The surface covered by the binder was mostly loop: a cysteine-bearing stretch that mixes hydrophobic side chains, glycines and polar groups, and a second loop carrying a phenylalanine, with helical glutamates alongside. It belongs to the 2Fe-2S ferredoxin-type domain of the heme-dependent oxidative N-demethylase beta subunit from Ectopseudomonas mendocina.

Target sequence: FRVELARSGQQLEVAADESLLEALEAAGVEVPNLCRGGVCGQCQTPWLKGDVEHRDHFLSANERTSSLMPCVSRGCGSPILLDL

Starting minibinder, 68 residues: STREFRRRILSLFIELIIESQKSPDKKRVFLKYRSKMINLAKESGVSSKMYRKLESILSRMYDKIMNQ

Folding the sequences together gives this model.
């Protein structure tokens, strides 16, 4: 799926076999993390547009309306705009 | 190593979530796993920065477990 970073204007393609977090790191973007498993909340990242499949076990429903955990969550085909 | 610490701490986070869903005494479960995670951090010799990160995570997890 495609990702755009709102602050830098950088665009990424996330492969089916890599996480969004891994794609961000490969592009030189630092994201706080610890567990890399969707359970600690450290990687929580604001998301502005696009359809997200939330796969975390940490964020509340309210938090999922405006953020995602890139270590496990993914886009659903449409491009995602991250507040990075 | 940081990779080994990360792997072991992830396992404890998962156990905490599973056990807290099964137990009527969520506070007792949280305190048990908090103690295990703190001991793991001490045994692993993590930096002060990592230790504070862990404490912040645990505080946030407590709020989520107790307020759901």
């Amino acid at each position: 799926f495609r990702v755009e970073l709102a602050r830098s204007g950088q665009q990424l393609e996330v492969a089916a076999d890599e996480s969004l977090l891994e794609a961000l790191e490969a592009a030189g973007v630092e994201v706080p993390n610890l567990c890399r498993g969707g359970v600690c909340g450290q990687c929580q990242t604001p998301w502005l547009k696009g359809d997200v499949e939330h796969r975390d076990h940490f964020l509340s429903a309210n938090e999922r309306t405006s953020s995602l955990m890139p270590c496990v969550s993914r886009g659903c085909g449409s491009p995602i705009l991250l507040d990075l | 190593s940081t990779r080994e610490f990360r792997r072991r701490i992830l396992s404890l986070f998962i156990e905490l979530i599973i056990e807290s869903q099964k137990s009527p005494d969520k506070k007792r479960v949280f305190l048990k796993y908090r103690s295990k995670m703190i001991n793991l951090a001490k045994e692993s010799g993590v930096s002060s920065k990592m230790y504070r990160k862990l404490e912040s995570i645990l505080s946030r997890m407590y709020d989520k477990i107790m307020n759901q």

Every structure and binding effect described here was computed, not measured. Each candidate was built on the baseline, the best design at that point, and compared with it. Substituted positions always belong to the binder.

## Candidate 1: positions 13 and 53

The substitutions were F to Y at position 13, in helix 1, and K to R at position 53, in helix 3. The starting design could not be placed reliably on the target, so its contacts were unknown. The predicted verdict was a loss, and the placement stayed uncertain.

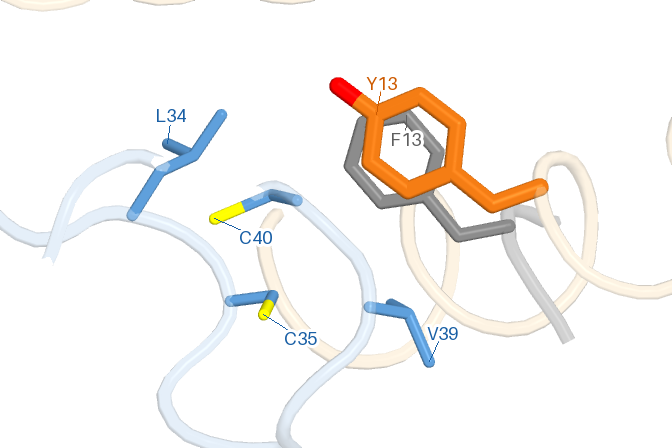
F to Y at position 13 with target L34, C35, V39 and C40; in close-ups the old side chain is gray, the new one orange and target residues blue. The close-ups each come from a single predicted structure, whose polar contacts are dashed; the text goes by what most predictions agree on, which may be fewer bonds.

## Candidate 2: positions 6 and 60

Two positive charges were removed, by R to M at position 6 in helix 1 and R to Q at position 60 in helix 3. Their predicted effect was to weaken binding. No dependable binding mode emerged to explain why.

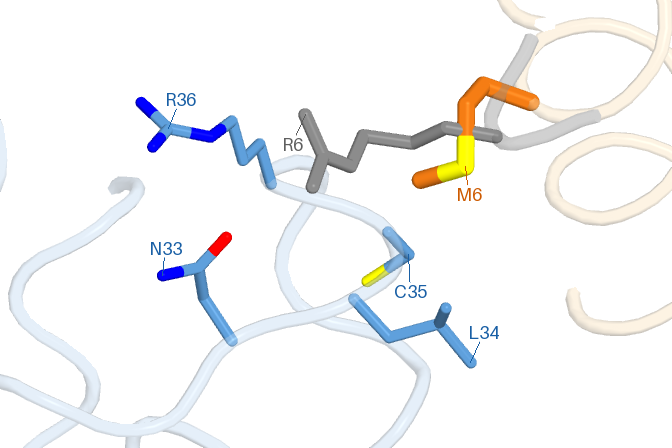
R to M at position 6, with target N33, L34, C35 and R36.

## Candidate 3: position 60

With R to S at position 60 as its only substitution, the binder underperformed the baseline in the prediction. Arginine was thus preferred to serine here, although the model was too uncertain to identify a partner for either.

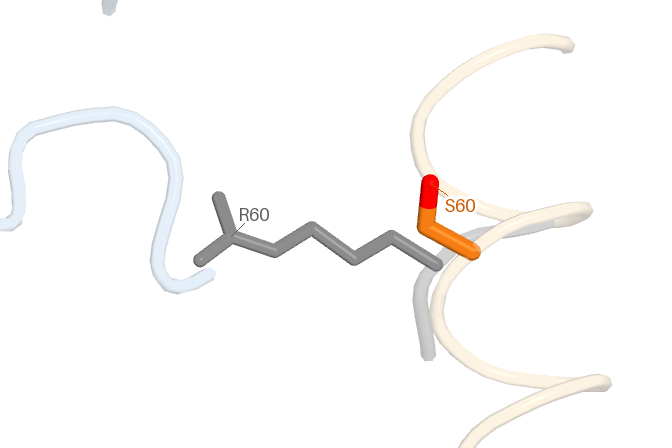
R to S at position 60, with the old binder laid onto the new pose and no target residue close enough to draw.

## Candidate 4: position 64

When K to M at position 64 replaced a charged side chain in helix 3 with a hydrophobic one, binding was predicted to weaken. The lysine's amino group may have mattered, but there were no trustworthy contacts to check.

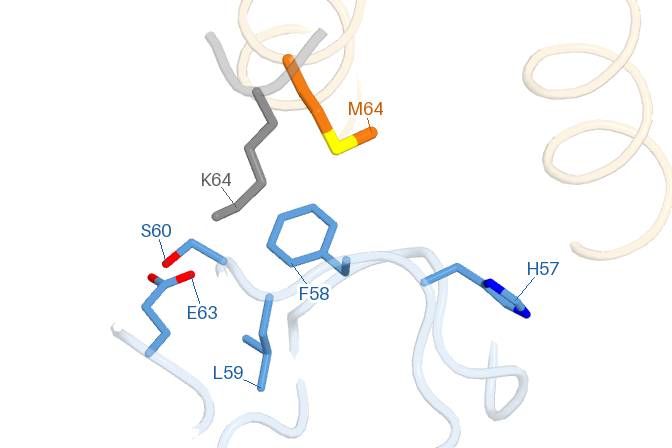
K to M at position 64, with target H57, F58, L59, S60 and E63.

## Candidate 5: positions 5 and 64

F to V at position 5 took an aromatic ring from helix 1, while K to W at position 64 added one to helix 3. The pair was computed as a loss. The binder still lacked a well-defined position, and neither substitution could be singled out.

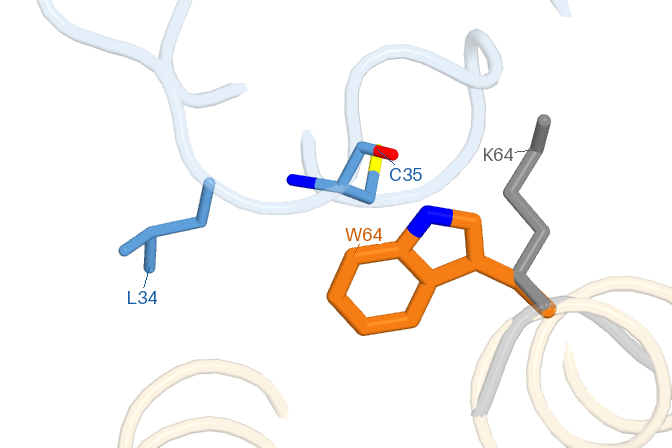
K to W at position 64, with target L34 and C35 and the old binder laid onto the new pose.

## Candidate 6: positions 6 and 64

R to D at position 6, a charge reversal, came with K to Y at position 64. What they did to predicted binding was weaken it. The complex remained too uncertain to offer a reason.

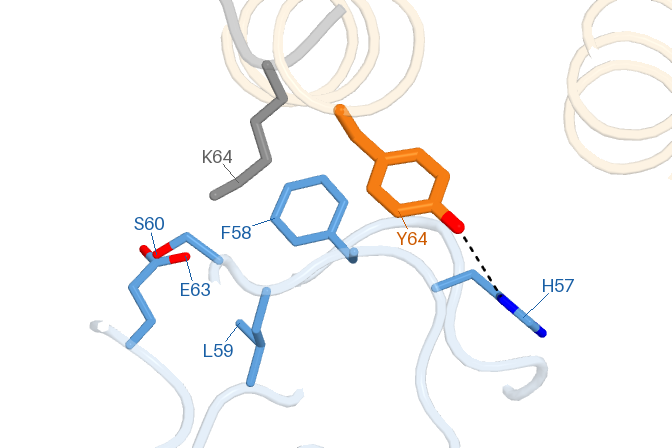
K to Y at position 64, with target H57, F58, L59, S60 and E63.

## Candidate 7: positions 13 and 57

F to W at position 13 and I to W at position 57 added bulk to helices 1 and 3. With both in place, the modelled binder fell short of the baseline. Crowding was possible, but could not be confirmed without a credible interface.

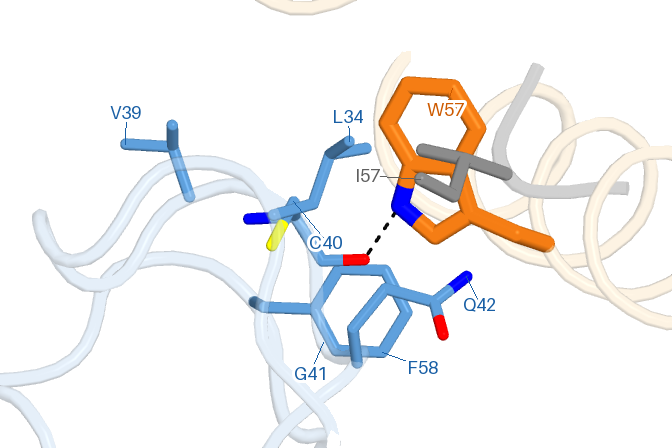
I to W at position 57, with target L34, V39, C40, G41, Q42 and F58.

## Candidate 8: positions 6 and 10

When R to P at position 6 and L to F at position 10 were introduced, computed binding weakened. The placement was again unresolved. Proline lacks the backbone NH that a helix uses for hydrogen bonding, so it may have disturbed helix 1.

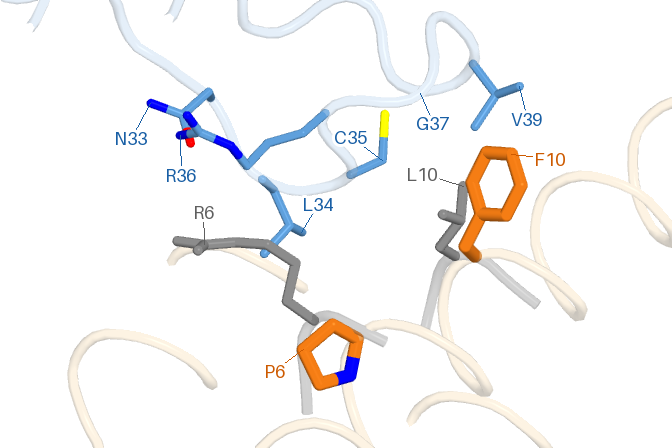
R to P at position 6 and L to F at position 10, with target N33, L34, C35, R36, G37 and V39.

## Candidate 9: positions 13 and 53

Still on the starting design, F to M at position 13 was paired with K to T at position 53. The predicted verdict was a gain, and this became the baseline.

The binder now had a well-defined position, with M13 against target V39 and C40, and T53 against target Q42. Flexible methionine may fit that hydrophobic stretch of loop more easily than an aromatic ring, though removing the charge at position 53 could equally have helped.

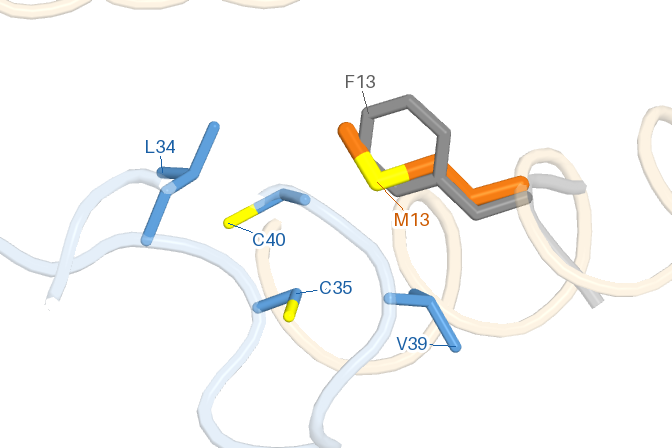
F to M at position 13, with target L34, C35, V39 and C40.

## Candidate 10: positions 53 and 57

Helix 3 received T to L at position 53 and I to A at position 57. The threonine had touched target Q42, and the isoleucine target L34, C40 and Q42. The effect was to strengthen predicted binding greatly, and both were carried forward.

L53 stayed against target Q42, while A57 kept C40 and Q42 but gave up L34. Elsewhere, binder I9 reached target L34 and binder S56 formed a hydrogen bond to target Q42. The smaller alanine plausibly let the helices settle closer. Both new residues also favor a helix more than their beta-branched predecessors, so the credit could not be divided.

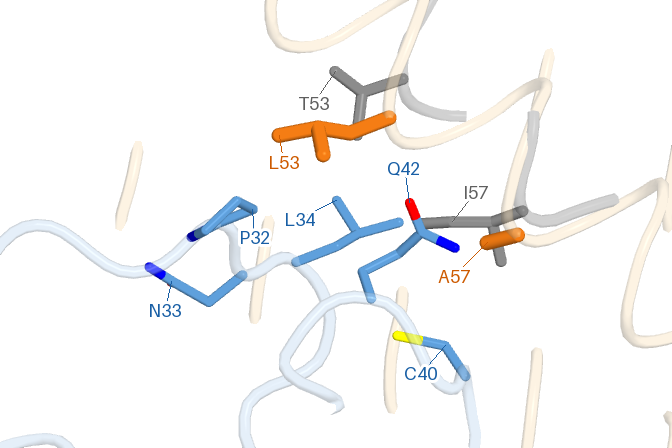
I to A at position 57 and T to L at position 53, with target P32, N33, L34, C40 and Q42.

## Candidate 11: positions 6 and 57

R to K at position 6 came with A to H at position 57. R6 had hydrogen-bonded to target N33 and the backbone of N33 and L34, lying against L34 and the similarly charged R36. A57 had touched target C40 and Q42. With these substitutions, the binder was predicted to fall far below the baseline.

It could no longer be placed reliably. Histidine may have been too large for the alanine's space, and lysine would keep the positive charge with fewer ways to hydrogen-bond.

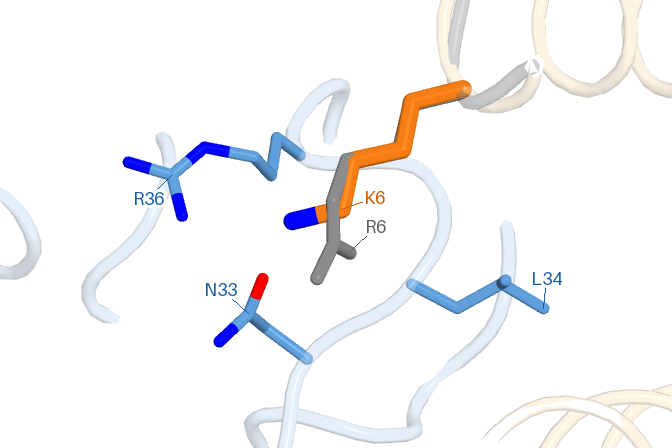
R to K at position 6, with target N33, L34 and R36 and the variant laid onto the earlier design's pose.

## Candidate 12: positions 10 and 60

The substitutions were L to K at position 10 and R to S at position 60. L10 had covered target C35 and G37. R60 had made hydrogen bonds to target Q44 and the G41 backbone, a salt bridge to E63, and contact with F58. Once both were replaced, predicted binding weakened.

K10 kept only target G37, and binder S60 only target F58. Binder M61 picked up target C40, but L53 lost target Q42. Losing the arginine's polar network was a likely cost, consistent with candidate 3, though the lysine may have added to it.

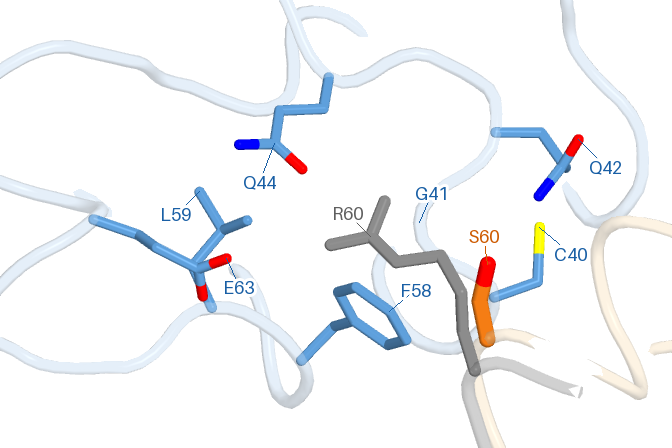
R to S at position 60, with target C40, G41, Q42, Q44, F58, L59 and E63.

## Candidate 13: position 6

R to Q at position 6 replaced the arginine that had hydrogen-bonded to target N33 and L34 while lying close to target R36. The computed verdict was a gain, and the glutamine joined the baseline.

Q6 kept the hydrogen bonds to target N33 and the L34 backbone, and still touched L34 and R36, but lost the bond to the N33 backbone. Binder R3 gained a salt bridge to target E25, although it also came up against the positive R36. Glutamine probably eased repulsion at position 6 while preserving hydrogen bonds, which the methionine of candidate 2 could not have supplied.

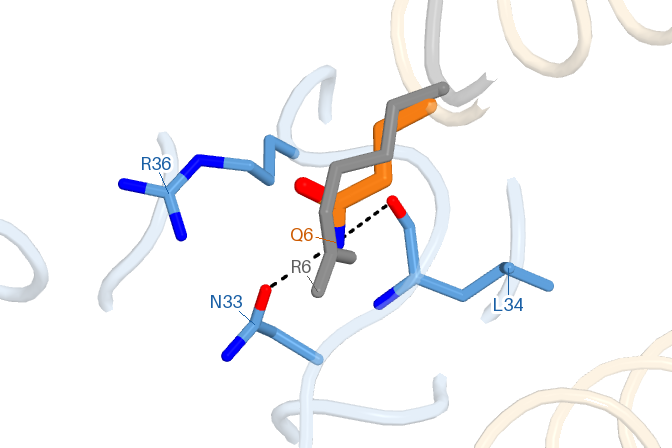
R to Q at position 6, with target N33, L34 and R36.

## Candidate 14: positions 5 and 6

F to Y at position 5 was combined with Q to R at position 6. F5 had only grazed target L34, while Q6 had engaged target N33, L34 and R36. The pair's predicted effect was weaker binding.

Y5 remained just as peripheral. R6 regained the bond to the target's N33 backbone but brought its charge back beside R36, and binder R3 lost its contacts with target E25 and R36. This mirrored candidate 13, making the arginine the likelier cause.

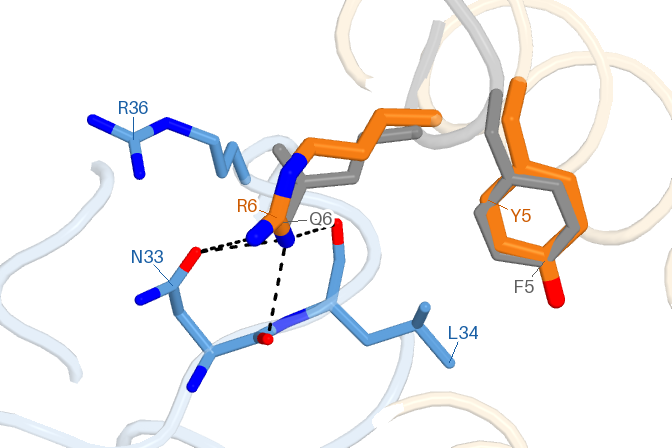
Q to R at position 6 and F to Y at position 5, with target N33, L34 and R36.

## Candidate 15: position 10

L to S at position 10 shortened the side chain lying over target C35 and G37. With serine in place, the binder was predicted to underperform the baseline. S10 reached only C35. Like the lysine earlier, it covered just part of the patch, suggesting that leucine's hydrophobic breadth suited this loop.

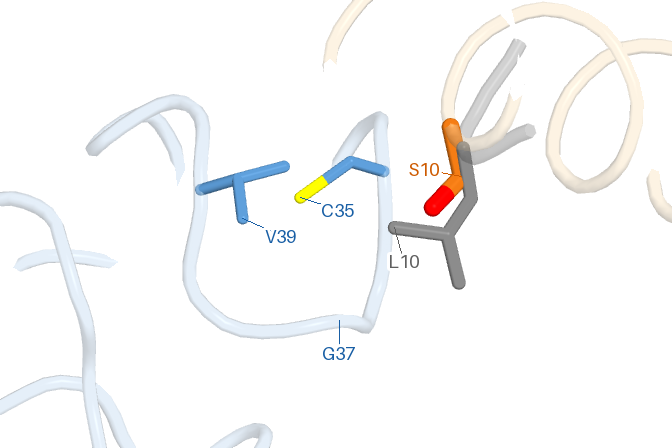
L to S at position 10, with target C35, G37 and V39.

## Candidate 16: positions 10 and 57

L to P at position 10 and A to I at position 57 replaced the leucine over target C35 and G37 and the alanine against target C40 and Q42. When both were introduced, modelled binding weakened sharply.

No reliable placement survived. Isoleucine had been compatible with a defined interface in candidate 9, so a proline distorting helix 1 probably contributed, perhaps compounded by the renewed bulk at position 57.

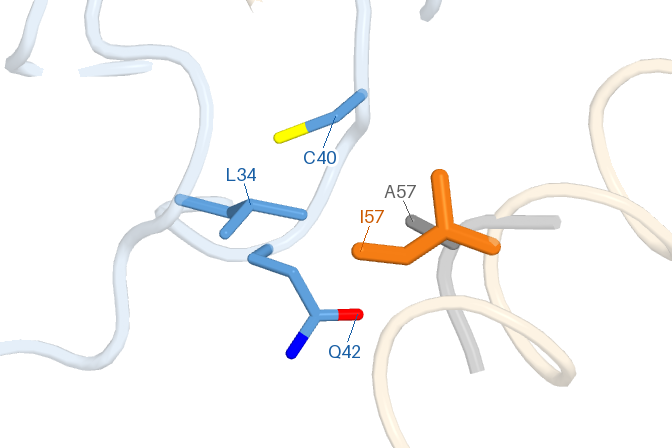
A to I at position 57, with target L34, C40 and Q42.

## Candidate 17: position 54

L to W at position 54 enlarged a helix 3 side chain that had rested against target L34. The prediction came out as a loss. W54 still touched L34, so the contacts did not explain the result.

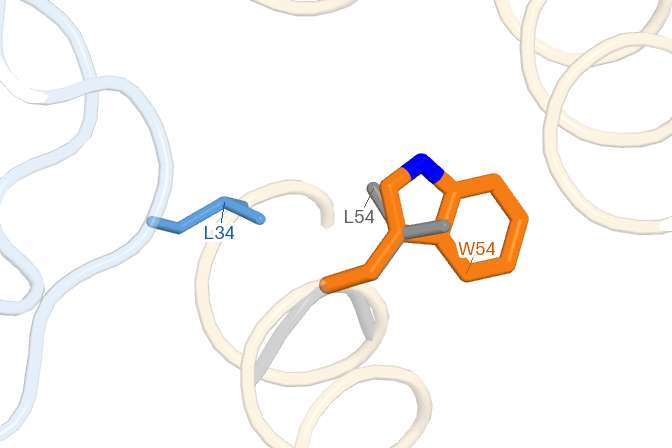
L to W at position 54, with target L34.

## Candidate 18: positions 53 and 57

L to Y at position 53 accompanied A to L at position 57. Both old residues had touched target Q42, and the alanine also C40. What the pair did to predicted binding was weaken it severely.

The binder's position became uncertain. The larger side chains may have held helix 3 off the loop. Every enlargement at position 57 had fared worse, though always alongside another substitution.

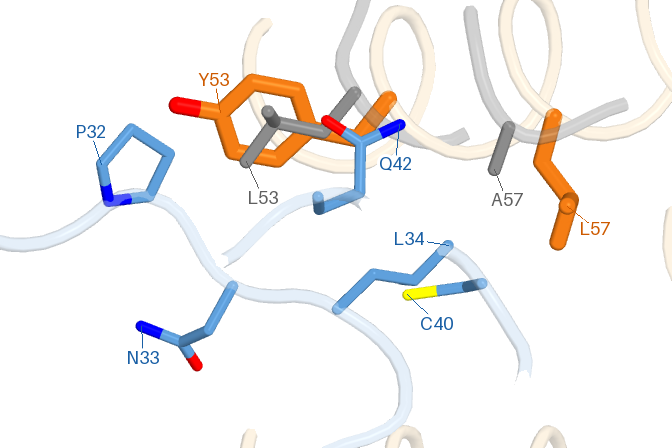
L to Y at position 53 and A to L at position 57, with target P32, N33, L34, C40 and Q42.

## The best design and what the target favors

Candidate 13 ranked best, far above the start, and had a confidently predicted interface. It differed from the start by R to Q at position 6, F to M at position 13, K to L at position 53 and I to A at position 57.

Final sequence: STREFQRRILSLMIELIIESQKSPDKKRVFLKYRSKMINLAKESGVSSKMYRLLESALSRMYDKIMNQ

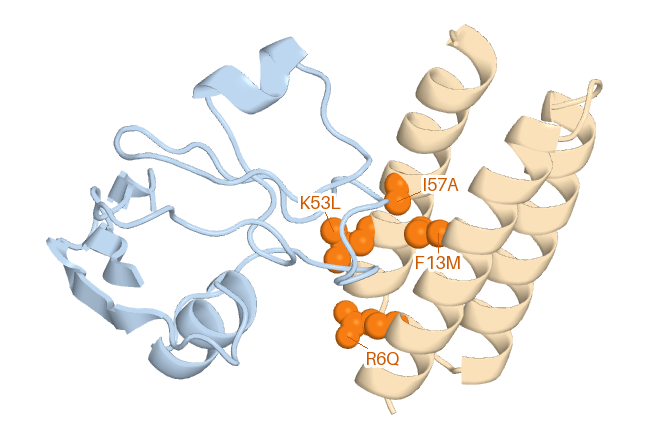
The final complex, with the target pale blue, the binder pale orange and the side chains that differ from the start as orange spheres.

The predictions favored an aliphatic center built from helices 1 and 3. Binder I9, M50 and L54 met target L34, L10 spanned target C35 and G37, M13 lay against target V39 and C40, and I17 also reached V39. Around target Q42, the preferred combination was leucine at position 53 and a small alanine at 57, with S56 supplying a hydrogen bond.

Polar residues held the ends. At one, the predictions favored a neutral hydrogen-bonding side chain at position 6, facing target N33 and the L34 backbone, while binder R3 paired with target E25. At the other, they favored arginine at position 60, reaching target G41, Q44, F58 and E63, and lysine at 64, which bonded to the target's F58 backbone.

Single substitutions argued against arginine in place of glutamine at position 6, serine at 10 or 60, tryptophan at 54 and methionine at 64. On the less direct evidence of paired substitutions, the predictions also disfavored aromatic rings at position 13, proline in helix 1 and larger side chains at position 57, a feature shared by all the largest losses.